Mutating a minibinder against RlpA

The target is the endolytic peptidoglycan transglycosylase RlpA from Nitrobacteraceae, possibly a single domain of it.

Target sequence: MRAAITRLSLVAAMLACEAAEAKPARKPLTSGYGVVSYYSHGNRVASGRRFDPHGMTAAHRWLPFGSRVRITRGRHSIVVIINDRGPFVRGRLFDLSLGAARAIGITTSGVANIHYEVLR

Starting binder sequence: DEDEREIDELKTAFGMIQDQIEEENPEGNEKIDKIFEEFFRASKKAGNAKELRKVFIKKIRELAAQ

Modelled complex:
Amino acid sequence: MRAAITRLSLVAAMLACEAAEAKPARKPLTSGYGVVSYYSHGNRVASGRRFDPHGMTAAHRWLPFGSRVRITRGRHSIVVIINDRGPFVRGRLFDLSLGAARAIGITTSGVANIHYEVLR
Amino acid sequence: DEDEREIDELKTAFGMIQDQIEEENPEGNEKIDKIFEEFFRASKKAGNAKELRKVFIKKIRELAAQ
């Protein structure tokens, strides 16, 4: 029973994600506003690749790896590729690579509210 | 490859659950936020899917108890 709960819990979590999409339906993530931060350390990203802090990449909780996202802050706009998972910090939408953070101008503040648009 | 796929499935499932919890509890909760942080740390350390699956289930149970 407890071992079955382990498998059932995983299935239930997947079904809960589908139910959440159905009811206060997790609208397709196409564009919006959110808070980002950045990170410069790590050996590997969730996609299994070596982390390159100078690349134009970001982490997101569930966007497919390879997703292209335009991030705009004031007059600055960049495109990042999703290759990592997280952040799992409340209220944080993306964690940018150091290169992306430099390009959008947030390395001093550490965090910023930005506009994002998931590209096709 | 199959192991990496399951690890990503666990991370994305947890991320979607966390999105839902944050939407339903915008004020947050120290216990809930700690559970999120613990999963994040474990997800960075997990060497294989079996390890992460155990953490995932434990954290889901802890969240359900809130």
């Amino acid at each position: 029973m407890r071992a079955a709960i382990t498998r059932l819990s995983l299935v239930a979590a997947m079904l809960a994600c589908e139910a959440a999409e159905a009811k206060p339906a997790r609208k397709p993530l196409t564009s919006g506003y959110g808070v980002v931060s950045y990170y410069s350390h790590g050996n590997r990203v969730a996609s299994g690749r070596r982390f390159d802090p100078h690349g134009m990449t970001a982490a997101h909780r569930w966007l497919p790896f390879g997703s292209r996202v335009r991030i705009t802050r004031g007059r600055h706009s960049i495109v990042v590729i999703i290759n990592d998972r997280g952040p799992f910090v409340r209220g944080r939408l993306f964690d940018l690579s150091l290169g992306a953070a430099r390009a959008i101008g947030i390395t001093t503040s550490g965090v910023a509210n930005i506009h994002y648009e998931v590209l096709r | 490859d199959e192991d990496e796929r399951e690890i990503d499935e666990l991370k994305t499932a947890f991320g979607m659950i966390q999105d839902q919890i944050e939407e339903e509890n915008p004020e947050g909760n120290e216990k809930i936020d700690k559970i999120f942080e613990e999963f994040f740390r474990a997800s960075k350390k997990a060497g294989n899917a079996k390890e992460l699956r155990k953490v995932f289930i434990k954290k889901i149970r802890e969240l359900a108890a809130q």

Every structure and outcome here comes from a model's prediction, and none from an experiment.

1. What happens with asparagine in place of Asp33, a residue in the binder's second helix that lies against the target's Arg90 and forms a salt bridge with it? Predicted affinity falls sharply, so the starting sequence remains the best design so far. Asn33 still touches Arg90 but has no charge to pair with it. The binder also shifts, and its Gln18 and Glu22 lose contacts with the target's Arg61. In this design, the salt bridge may help hold those neighboring contacts in position.

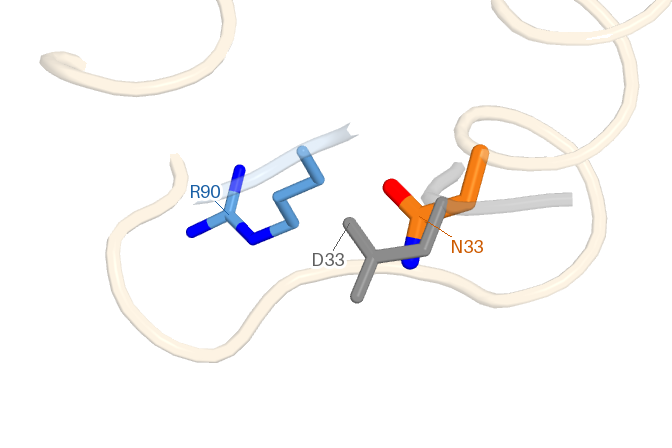
Asparagine in place of Asp33 beside the target's Arg90, with the old side chain gray, the new one orange and target residues blue. These views use one predicted model apiece and draw its polar contacts as dashes; the description keeps to bonds found in a majority of the models.

2. How does the binder fare with tryptophan in place of Lys11, which rests on the target's Arg85 from the first helix? It is far inferior by the score, and the mutation is dropped. Trp11 reaches the target's Ala46 as well as Arg85, but the binder's Thr12, Glu22 and Phe39 each give up a contact. The rigid ring probably needs more room than the flexible lysine did.

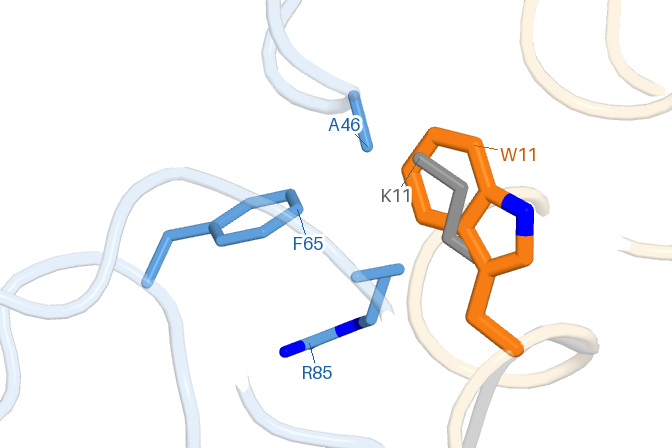
Tryptophan in place of Lys11 near the target's Ala46, Phe65 and Arg85, with the old binder laid onto the new pose.

3. What about arginine in place of Ile57, a third-helix residue with no lasting target contact? Predicted affinity is essentially unchanged, and isoleucine stays. Arg57 forms a salt bridge with the target's Glu18, away from the main site. An exposed ion pair may gain little, since both charges are already well served by water.

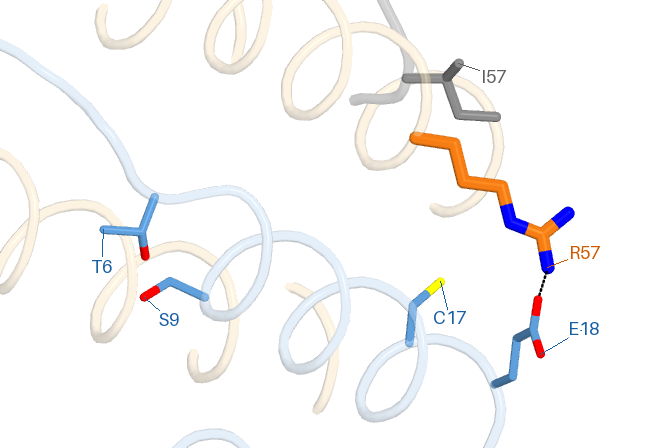
Arginine in place of Ile57, with the target's Thr6, Ser9, Cys17 and Glu18.

4. What comes of histidine in place of Asp19, which sits in the first helix, pairing with the target's Arg61 and hydrogen-bonding to its Trp62? The mutation is predicted to destabilize the complex and is not kept. His19 leans on Trp62 but makes neither polar interaction. A small carboxylate likely suits this spot because it can answer arginine's charge and accept a hydrogen bond from tryptophan at once.

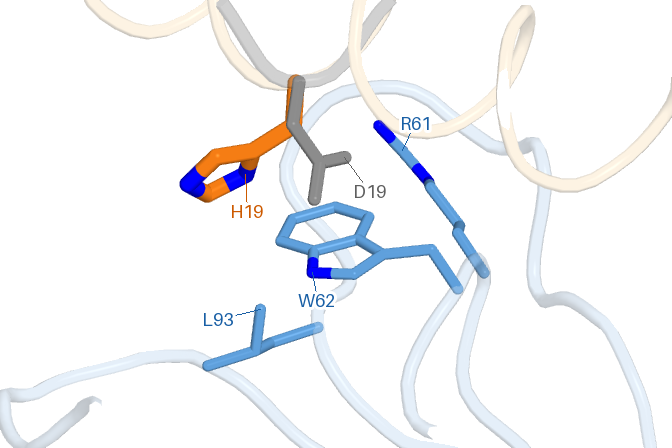
Histidine in place of Asp19 near the target's Arg61, Trp62 and Leu93, with the old binder laid onto the new pose.

5. What follows from glycine in place of Asp8 together with asparagine in place of Asp19? Asp8 touches the target's Phe65 and pairs with its Arg85, while Asp19 holds Arg61 and Trp62. Predicted affinity falls, and both aspartates stay. Gly8 only grazes the target's Ala46, and Asn19 only brushes its old partners. A new salt bridge from the binder's Glu4 to the target's Arg44 apparently cannot replace the lost ones, though the blame cannot be divided between the mutations.

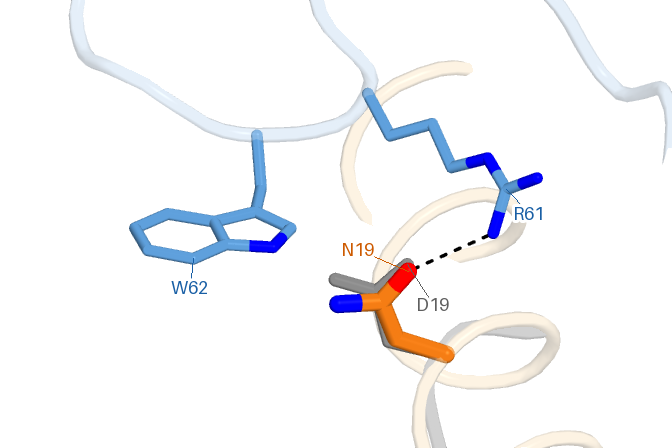
Asparagine in place of Asp19 near the target's Arg61 and Trp62, with the old binder laid onto the new pose.

6. How does tyrosine do in place of Gln18, which touches the target's Arg61 and Phe88 and hydrogen-bonds to the Phe88 backbone? This design is inferior by the score and is set aside. Tyr18 touches the same residues but bonds to the backbone of Val89 and Arg90 instead. The binder's Glu22, Asp33 and Phe39 all lose contacts, suggesting that the larger side chain fits at its neighbors' expense.

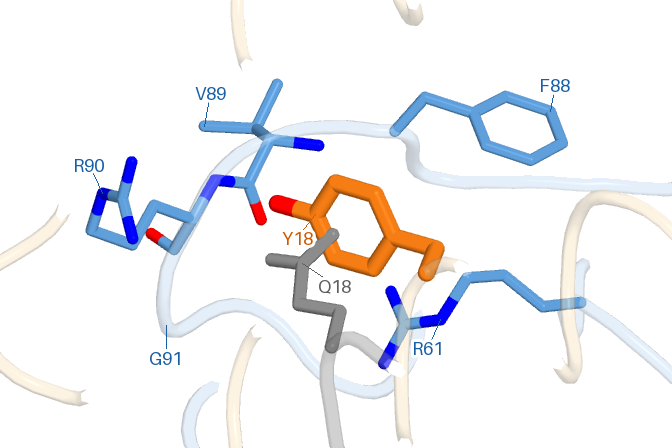
Tyrosine in place of Gln18, with the target's Arg61, Phe88, Val89, Arg90 and Gly91.

7. What is the effect of valine in place of Ile17, a first-helix residue that just brushes the target's Ala13? Predicted affinity falls, so isoleucine is retained. Val17 has no consistent target contact, but so faint a loss hardly explains the result. Valine's weaker preference for helices may contribute.

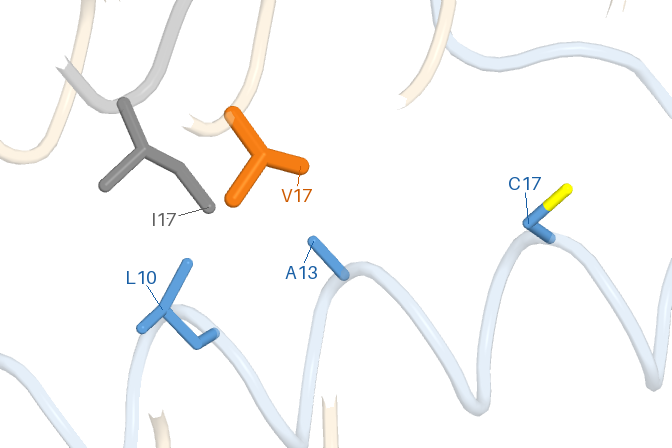
Valine in place of Ile17, with the target's Leu10, Ala13 and Cys17.

8. What about phenylalanine in place of Met16, plus asparagine in place of Glu22? Met16 rests on the target's Trp62, while Glu22 pairs with Arg61, touches Arg90 and bonds to the Gly91 backbone. The pair is predicted to destabilize the complex and is discarded. Phe16 keeps the Trp62 contact, whereas the shorter, neutral Asn22 only skims Arg90. That loss is a plausible cause, but neither mutation is tested alone.

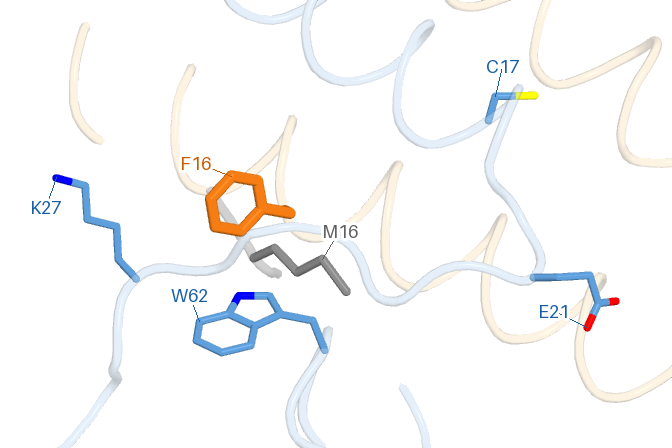
Phenylalanine in place of Met16, with the target's Cys17, Glu21, Lys27 and Trp62.

9. What happens with aspartate in place of Gly15, where the first helix lightly touches the target's Arg61, Trp62 and Phe88? The design is far inferior by the score, and glycine stays. The model cannot place this binder with confidence, so its contacts are unknown. Possibly the helix passes too close to the target here to admit a side chain, even one whose charge complements Arg61.

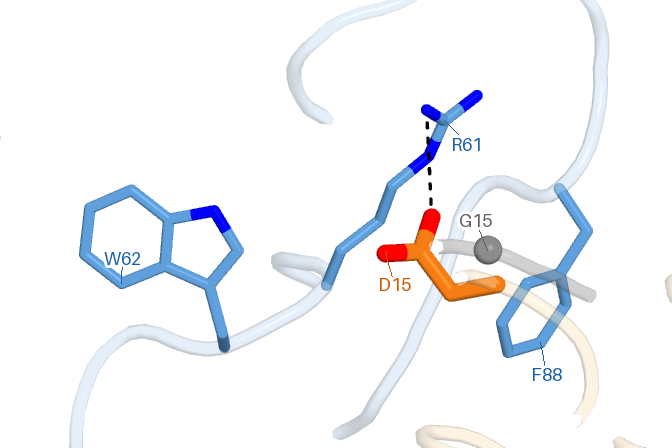
Aspartate in place of Gly15, with the target's Arg61, Trp62 and Phe88.

10. And proline in place of that same Gly15, with glutamate in place of Asp19, the partner of the target's Arg61 and Trp62? Predicted affinity falls steeply, again without a trustworthy pose, and neither mutation is kept. Proline adds bulk and tends to break helices, while glutamate carries its charge farther out than aspartate. Either could contribute.

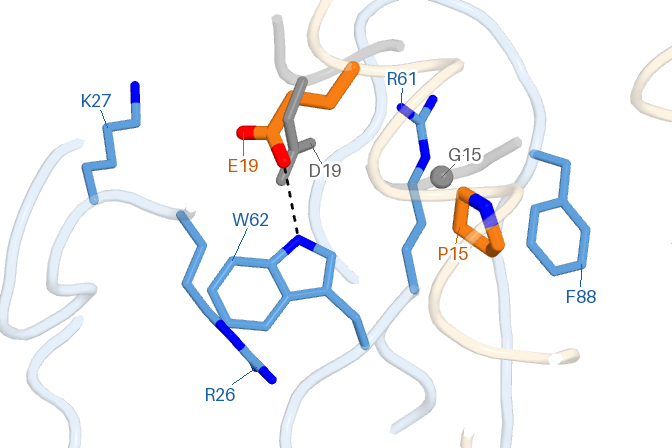
Proline in place of Gly15 and glutamate in place of Asp19, with the target's Arg26, Lys27, Arg61, Trp62 and Phe88.

11. What comes of glycine in place of Phe40, which lies against the target's Phe88 from the second helix? The mutation is predicted to stabilize the complex, and this becomes the best design so far. Gly40 hardly touches Phe88, but the binder resettles. Its Glu37 meets the target's Val89 and forms a backbone-to-backbone hydrogen bond with Phe88, and its Thr12 now hydrogen-bonds to Arg85, although Gln18 loses some contacts. Removing the ring may let the target's loop approach the helix more closely.

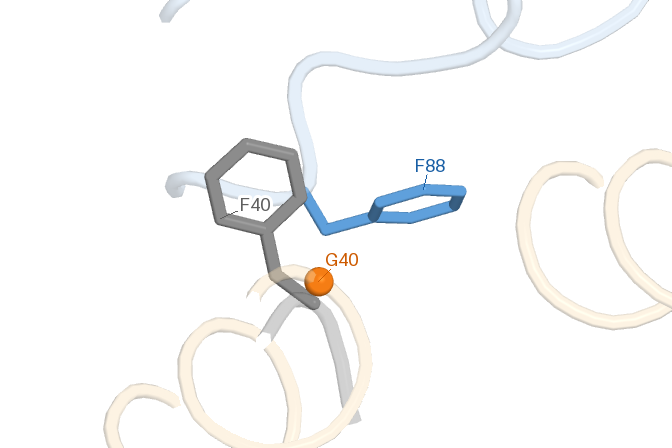
Glycine in place of Phe40, beside the target's Phe88.

12. With Gly40 carried forward, how does arginine do in place of Met16, which rests on the target's Trp62? Predicted affinity holds about level, and the mutation is not adopted here. Arg16 also lies against Trp62, so either long side chain seems able to cover the ring.

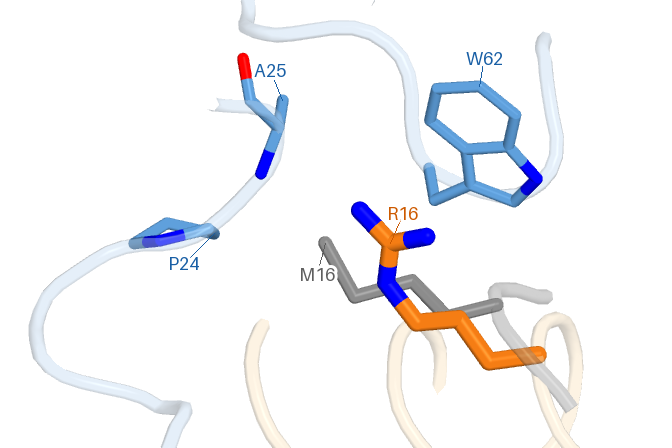
Arginine in place of Met16, with the target's Pro24, Ala25 and Trp62.

13. What about glutamate in place of Ser43, with tyrosine in place of the binder's own Arg61? Ser43 grazes the target's Phe88, and this third-helix arginine has no regular target contact. The result is inferior by the score, so both are dropped. Glu43 presses on Phe88, while Tyr61 stays clear of the target. A negative charge against an aromatic ring may be unfavorable, but the tyrosine could also affect the binder's fold.

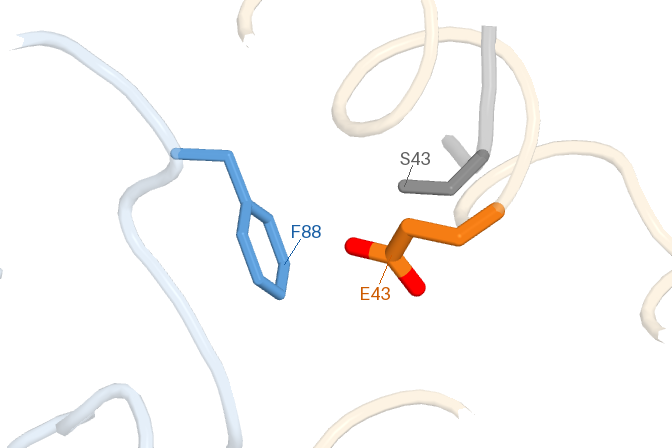
Glutamate in place of Ser43, beside the target's Phe88.

14. What follows from arginine in place of Glu23 and alanine in place of Phe39? Glu23 makes no lasting target contact, and Phe39 sits against the target's Phe88. They are predicted to destabilize the complex greatly and are not kept. Neither new residue engages the target, and the backbone bond from the binder's Glu37 disappears, though its Gln18 and Glu22 regain contacts. Lost aromatic packing is a likely cause, but the charge reversal may share the blame.

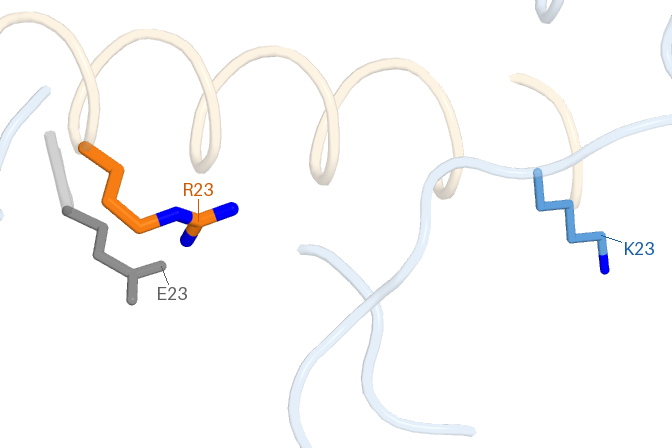
Arginine in place of Glu23, with the target's Lys23.

15. How does the binder fare with arginine in place of Met16 and isoleucine in place of Phe36? Met16 rests on the target's Trp62, and Phe36, in the second helix, only skims its Phe88. Predicted affinity rises, making this the best design so far, with both mutations carried forward. Arg16 keeps the Trp62 contact, and Ile36 now sits against Phe88. The binder's Lys11 reaches Phe88 too, and its Gln18 bonds to the target's Val89 backbone, while Glu37 loses its backbone bond. Since Arg16 alone made little difference, the gain probably comes from isoleucine's more compact fit, alone or in combination with it.

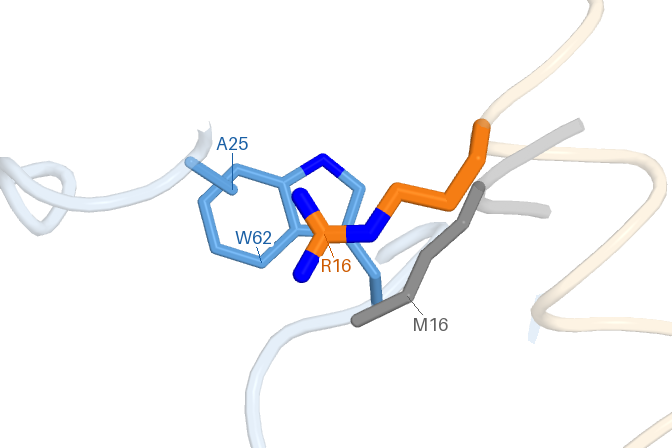
Arginine in place of Met16, with the target's Ala25 and Trp62.

16. What happens now with asparagine in place of Asp33, plus lysine in place of Ala42? Asp33 still pairs with the target's Arg90, and Ala42 makes no consistent target contact. The design is about equal by the score, and neither mutation is adopted. Asn33 touches Arg90 without a salt bridge, and Lys42 does not engage the target. The contacts do not explain why asparagine was so costly before. The repacked interface may depend less on this charge, or lysine may compensate indirectly.

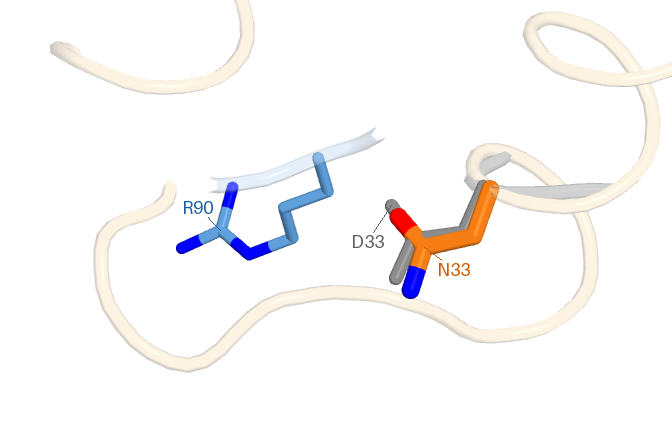
Asparagine in place of Asp33 beside the target's Arg90, with the old binder laid onto the new pose.

17. What about glutamate in place of Leu10, a first-helix residue with no steady hold on the target, and glutamine in place of Asp33, the partner of the target's Arg90? Predicted affinity falls sharply, and both are discarded. Gln33 touches Arg90 without a salt bridge, and Glu10 stays off the target. Because the previous design tolerated losing that bridge, the cause may be glutamine's extra length or a charge disturbing the binder's own packing at position 10.

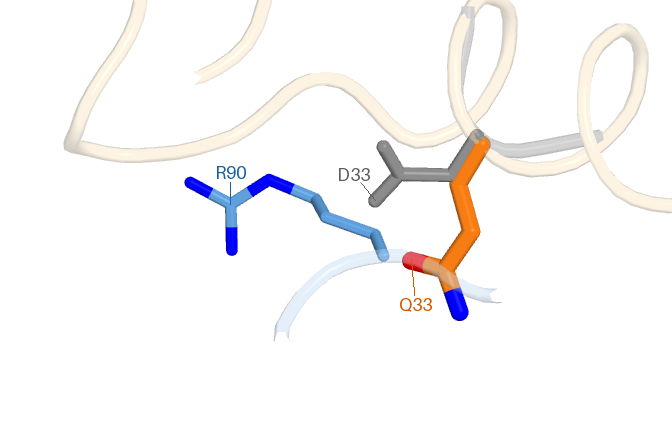
Glutamine in place of Asp33 beside the target's Arg90, with the old binder laid onto the new pose.

The best design overall is design 15, which carries Arg16, Ile36 and Gly40. It is far superior to the start by the score, and its interface is predicted with confidence.

Final binder sequence: DEDEREIDELKTAFGRIQDQIEEENPEGNEKIDKIIEEFGRASKKAGNAKELRKVFIKKIRELAAQ

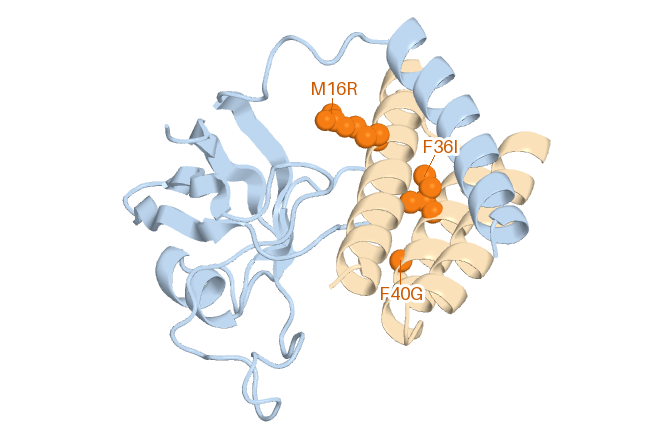
The whole final complex, with the target pale blue, the binder pale orange and the side chains that differ from the start as orange spheres.

The predictions favor a binder that meets the arginines of the target's loops with acidic side chains: Asp8 for Arg85, Asp19 for Arg61 and Asp33 for Arg90, although the need for that last charge depends on the rest of the design. Around the target's Phe88, they favor a close but uncrowded hydrophobic fit from the binder's Phe14, Ile36 and Phe39, with Gly40 leaving room. The target's Trp62 takes a hydrogen bond with Asp19 and a long side chain, methionine or arginine, at position 16. The binder's Gln18 and Glu22 supply polar side chains along the target's Val89 and Arg90, and its Ile17 touches the target's Leu15.

The predictions disfavor replacing the binder's Gly15, putting large rings at positions 11 or 18, shortening Ile17 or giving up Asp19. On this target, the modelled gains come with smaller side chains beside Phe88, while an added salt bridge far from that loop earns nothing evident.